# Nanobody changes against an ADF-H domain-containing protein

Target, an ADF-H domain-containing protein: MSSNLYTFSSVVLSNIKKFRFESIKSDSLQASIYKINKDSYEIEQEEIDDDDDIDSVELLVEELPDNQPRYIILSYPYKTNDNRLKTPLVLIYWIPPTTSQQYKMLYAGAVEIFRDKAGVNKLIKIEDEEEFESLDELIKD

Starting nanobody, numbered sequentially rather than by an antibody scheme: EVQLVESGGGVVQPGGSLRLSCVASRILYDDDIFAWYRQTPGNQRDWLATIEGGSEIDYADSVKGRFTVSRDNAKNTVYLQMNSLRPEDTALYYCRDQDYDYWGQGTLVTVSS

Every complex here is a computed model, and every binding outcome is a prediction drawn from such models, not a measurement.

## Contacts across the three CDRs

The first mutant is D101I in CDR3. The binder's D101 lies against target K86, T87 and P88, hydrogen bonding to the T87 backbone and, through its own backbone, to K86. Relative to the starting baseline, the change is predicted to be highly detrimental to binding. No reliable complex emerges, perhaps because isoleucine's side chain cannot hydrogen bond to the target's backbone.

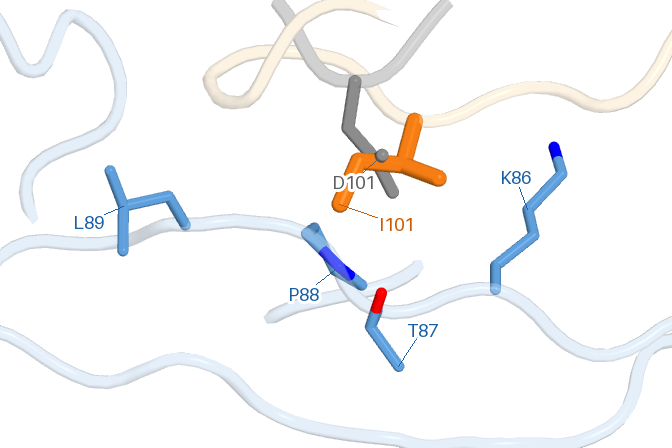
D101I beside target K86, T87, P88 and L89, with the old side chain gray, the new one orange and target residues blue. Throughout, dashed lines are the polar contacts of just the one model drawn; the description keeps to bonds found in a majority of the models.

D58F replaces a CDR2 aspartate that touches target F21, forms a salt bridge with K25 and sits near the like-charged E22. All told, this mutant is predicted to bind far more weakly. Its placement is uncertain, but pairing with K25 may matter more than relieving repulsion from E22.

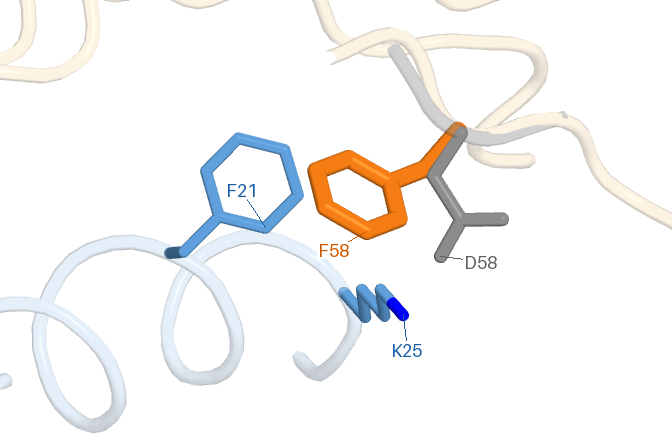
D58F laid onto the baseline's pose, with target F21 and K25.

Consider A35N, at a CDR1 alanine resting on target I24, which greatly worsens predicted binding. The model finds no convincing fit; a larger, polar side chain probably suits this hydrophobic spot poorly.

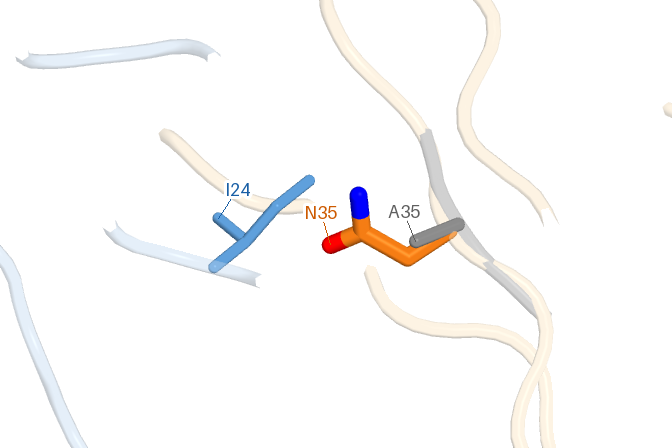
A35N laid onto the baseline's pose, with target I24.

E56P changes a CDR2 glutamate that forms a salt bridge with target K17. It is expected to weaken binding sharply. The new contacts cannot be trusted, though proline removes the charge and constrains the backbone, and either could be responsible.

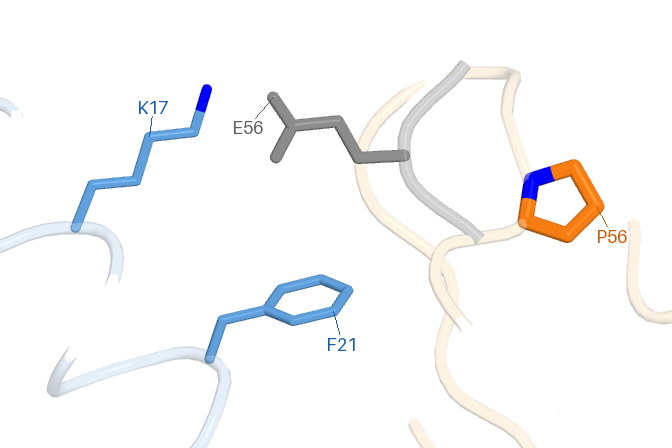
E56P laid onto the baseline's pose, with target K17 and F21.

Y100L replaces the CDR3 ring lying against target N121. Should it be adopted, the target is predicted to be held much more weakly. With no dependable structure, a tentative reading is that leucine cannot supply the ring's broad, flat surface.

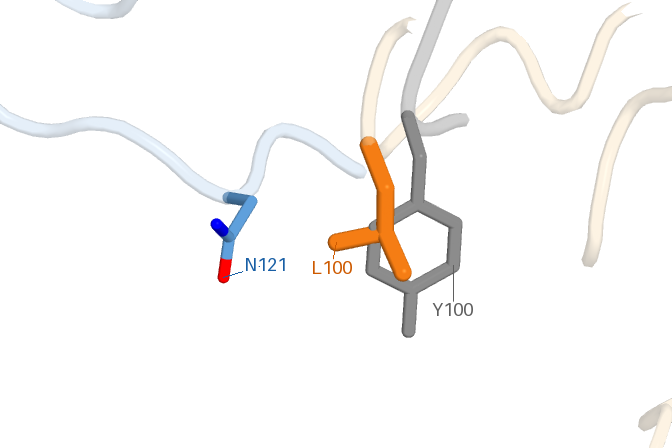
Y100L beside target N121.

## CDR1 and CDR2 at the target helix

E52L and S55D come together in CDR2. The binder's E52 pairs with target K17 and touches F21, while its S55 has no lasting contact. The pair is predicted to be strongly detrimental relative to the baseline. The binding mode is unresolved, and the cost could lie in the lost salt bridge, the new aspartate or both.

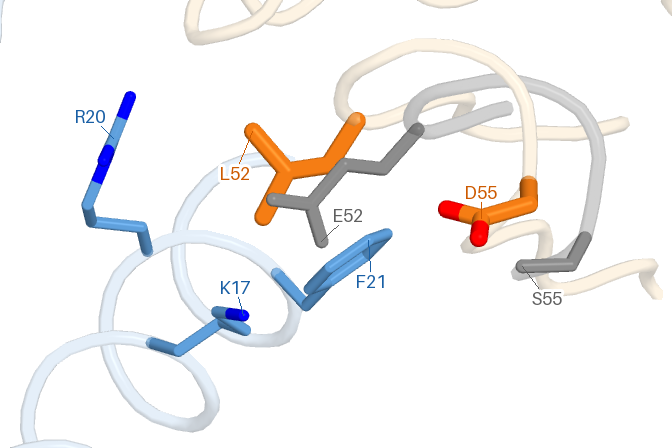
E52L and S55D with target K17, R20 and F21.

The next mutant combines I33L, at a CDR1 residue touching target R20 and F21, with E56D, at a CDR2 partner of target K17. All told, it binds more strongly in the prediction and becomes the baseline. L33 keeps the F21 contact, D56 retains the salt bridge while settling against K17 and F21, and the binder's E52 switches its salt bridge from K17 to R20. The shorter acid may fit the helix more closely, but neither change is tested alone.

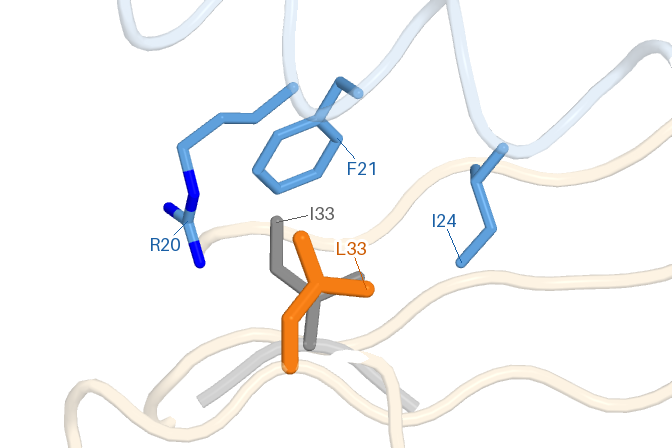
I33L with target R20, F21 and I24.

## CDR3 and the flanking CDR2 contacts

Consider D101L with Y102P, at CDR3 positions that respectively bond to target K86 and T87 and graze K86. Together they worsen predicted binding greatly, leaving no credible complex. Leucine again removes a polar side chain at 101, and proline may distort the loop's base.

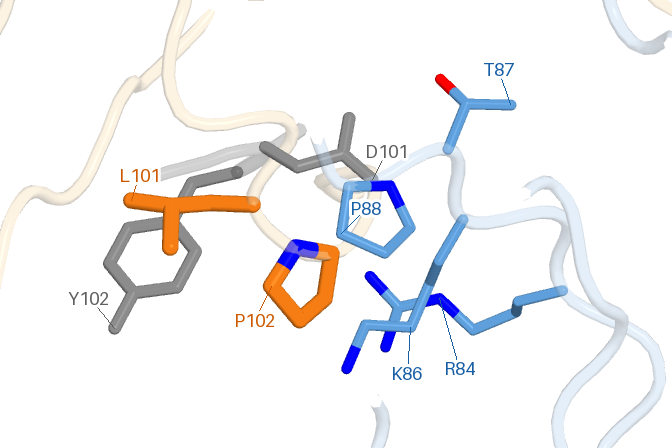
D101L and Y102P with target R84, K86, T87 and P88.

Q98W enlarges a CDR3 residue that leans on target I24. It is expected to weaken binding substantially. The tryptophan reaches target R20, I24 and L89, but the binder's D101 loses its backbone hydrogen bond to K86. The bulky ring may gain its contacts by displacing the rest of the loop.

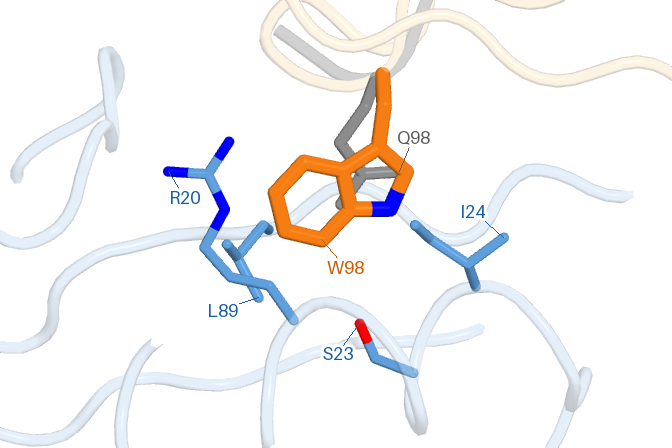
Q98W among target R20, S23, I24 and L89.

D58T alters the CDR2 acid that pairs with target K25 near E22. Should it be adopted, the modelled hold on the target will be far weaker. No trustworthy arrangement results. Since a small polar residue fares as poorly as phenylalanine, the negative charge seems to be what counts.

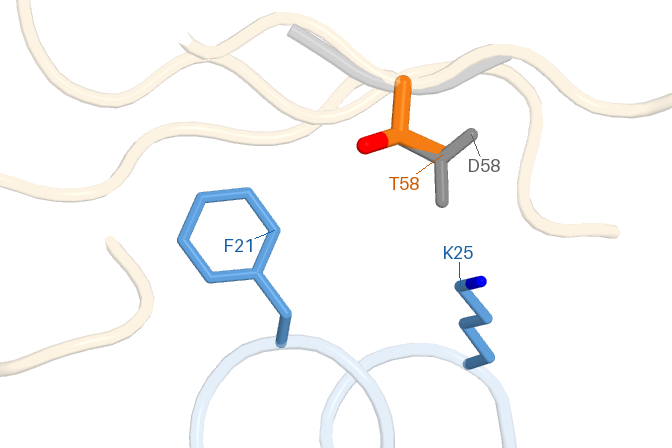
D58T laid onto the baseline's pose, with target F21 and K25.

D99Q changes a CDR3 residue whose backbone hydrogen bonds to target N121. It is predicted to benefit binding relative to the baseline and is carried forward. Q99 only brushes target G119 and N121, so the contacts do not explain the gain. Removing a charge with no steady partner may lower the cost of shedding water.

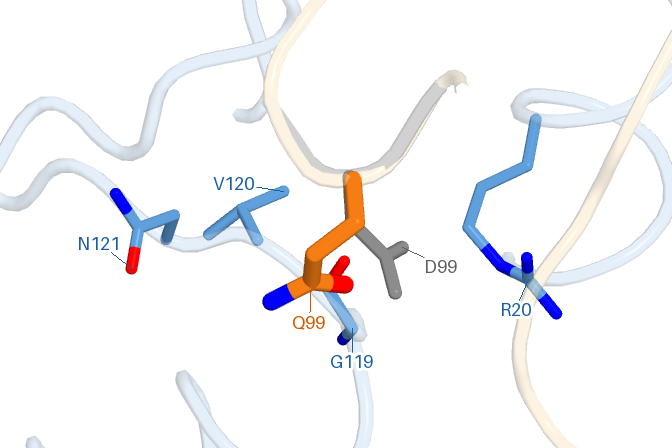
D99Q with target R20, G119, V120 and N121.

R96Y replaces a CDR3 arginine that touches target I24 and hydrogen bonds to both the backbone and side chain of T87. All told, the mutant is computed to bind far more weakly. It cannot be placed with confidence; tyrosine probably lacks the flexible reach and hydrogen bond donors needed to span helix and loop.

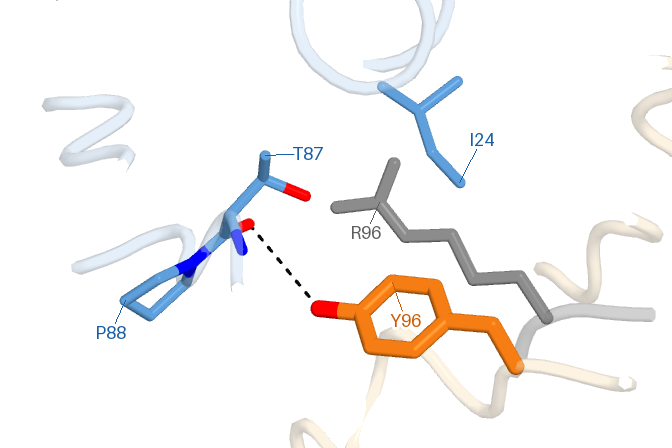
R96Y with target I24, T87 and P88.

Consider T50I with Q98W. In CDR2, T50 touches target F21 and I24, while the binder's Q98 touches I24 and bonds to the target's R20 backbone. The combination markedly worsens predicted binding. I50 adds contact with target K25, and W98 meets R20, I24 and L89 and bonds to S23, but the binder's D56 leaves F21. Tryptophan already fares poorly alone, so the effect of T50I remains unknown.

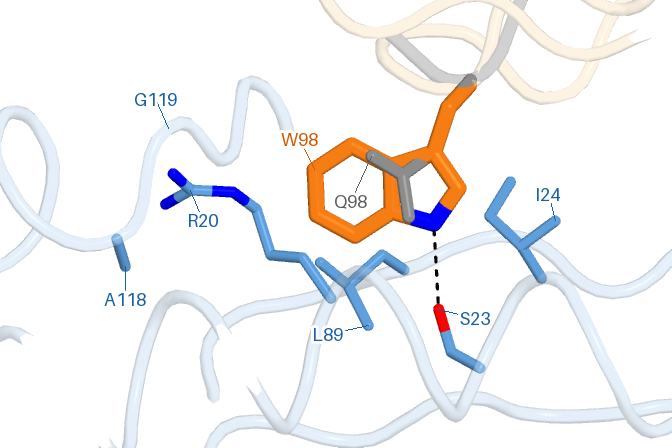
Q98W with target R20, S23, I24, L89, A118 and G119.

Y100G and D101E alter the CDR3 ring on target N121 and the aspartate engaging target K86, T87 and P88. They are expected to weaken binding severely. G100 makes no stable contact, and E101 touches K86 and P88 without the former hydrogen bonds. Framework R45 also loses its salt bridge to target D27. Both the missing ring and the longer acid could contribute.

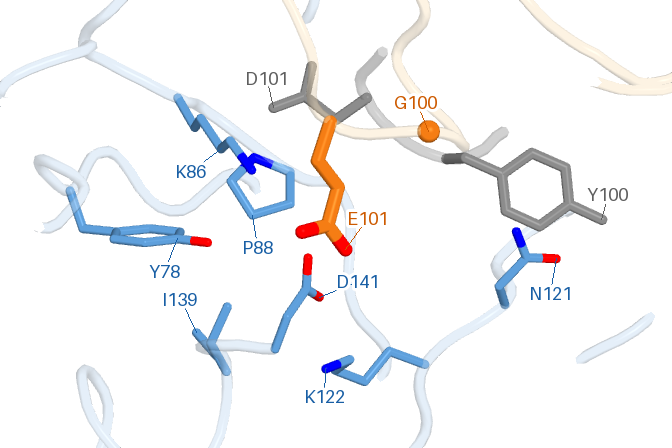
Y100G and D101E with nearby target residues, including K86, P88 and N121.

Q99F puts a ring where the binder's glutamine skims target G119 and N121. Should it be adopted, the target is predicted to be held more tightly, and it joins the baseline. F99 lies against target G119, V120 and N121, probably covering loop surface that glutamine hardly uses.

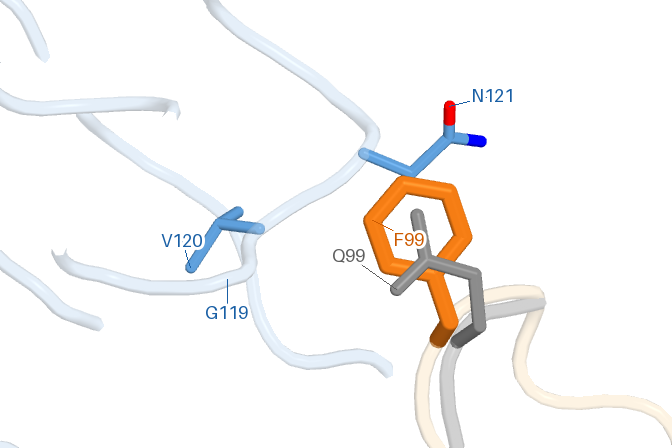
Q99F against target G119, V120 and N121.

## Around target R20 and the K86–P88 segment

D31N neutralizes a CDR1 residue in faint contact with target R20. It is predicted to be roughly neutral for binding, and the baseline stays unchanged. N31 is just as peripheral, which suggests the charge does little here.

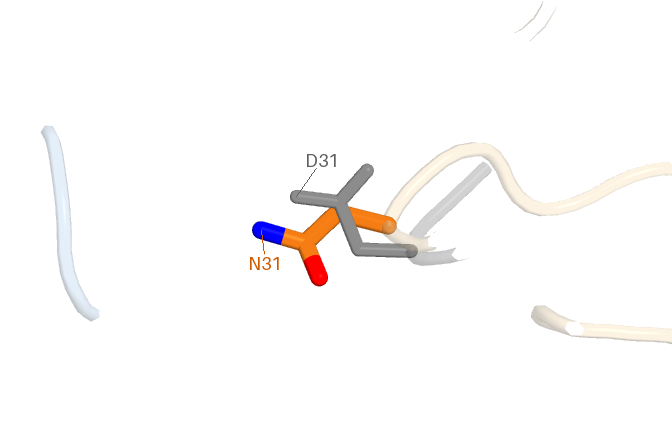
D31N, with no target residue close enough to be drawn.

D31N now comes with E52L. The binder's D31 grazes target R20, while its E52 touches F21 and, in this baseline, pairs with both K17 and R20. All told, this mutant is predicted to bind more strongly, and both changes are kept. L52 rests on target K17 and F21, N31 hydrogen bonds to R20 and the D116 backbone, and the binder's L33 and A35 gain helix contacts. Leucine may free R20 to engage N31. Because D31N alone is neutral and E52L fares poorly alongside S55D in the starting design, the benefit appears to depend on context.

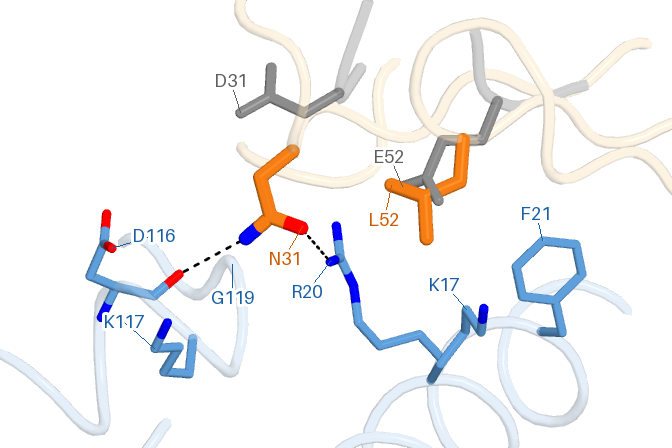
E52L and D31N with target K17, R20, F21, D116, K117 and G119.

Consider N31E with D101Y, which replace the CDR1 residue bonded to target R20 and D116 and the CDR3 residue bonded to target K86 and T87. Predicted binding becomes much worse. E31 keeps only its backbone bond to R20, and Y101 spreads over target I24, K86, T87 and P88 without hydrogen bonding. Added surface apparently fails to repay the lost bonds, though the two effects cannot be separated.

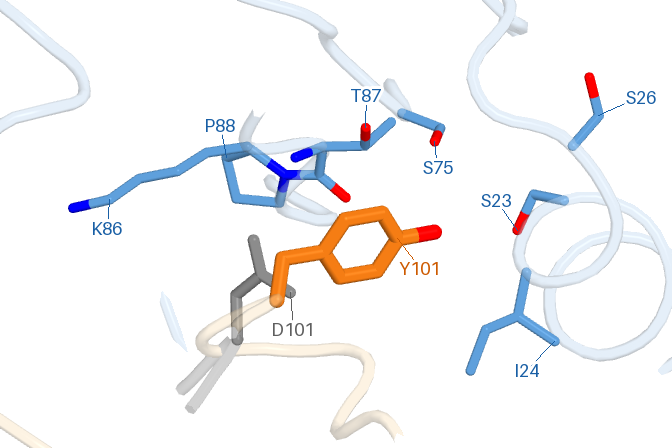
D101Y with nearby target residues, including I24, K86, T87 and P88.

## The whole interface

The best design carries D31N, I33L, E52L, E56D and D99F, the last reached through glutamine. Its interface is modelled with confidence, and it is predicted to bind far better than the starting nanobody.

Final sequence: EVQLVESGGGVVQPGGSLRLSCVASRILYDNDLFAWYRQTPGNQRDWLATILGGSDIDYADSVKGRFTVSRDNAKNTVYLQMNSLRPEDTALYYCRDQFYDYWGQGTLVTVSS

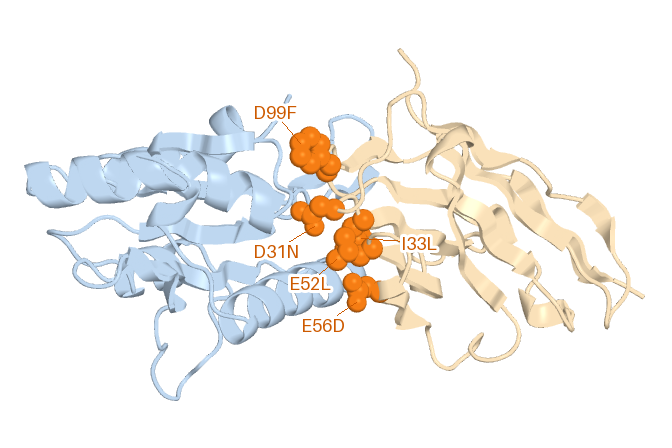
The final complex, with the target pale blue, the binder pale orange and side chains that differ from the start as orange spheres.

Against the target helix around F21 and I24, the predictions favor small or aliphatic binder residues: L33, A35, T50 and, in the company of N31, L52. They favor aspartates at binder positions 56 and 58 to meet target K17 and K25, and a neutral amide at 31 to bond with target R20 and D116.

In CDR3, they favor aromatic rings at 99 and 100 along the target's G119–N121 loop, glutamine at 98 against the helix, and R96 and D101 for hydrogen bonds to the target's T87 backbone.

They disfavor removing the charge at binder position 58, asparagine at 35, proline at 56, tyrosine at 96, tryptophan at 98 and loss of the ring at 100. Every mutant that replaces D101 also fares poorly, even when the new side chain keeps the charge or touches more of the target.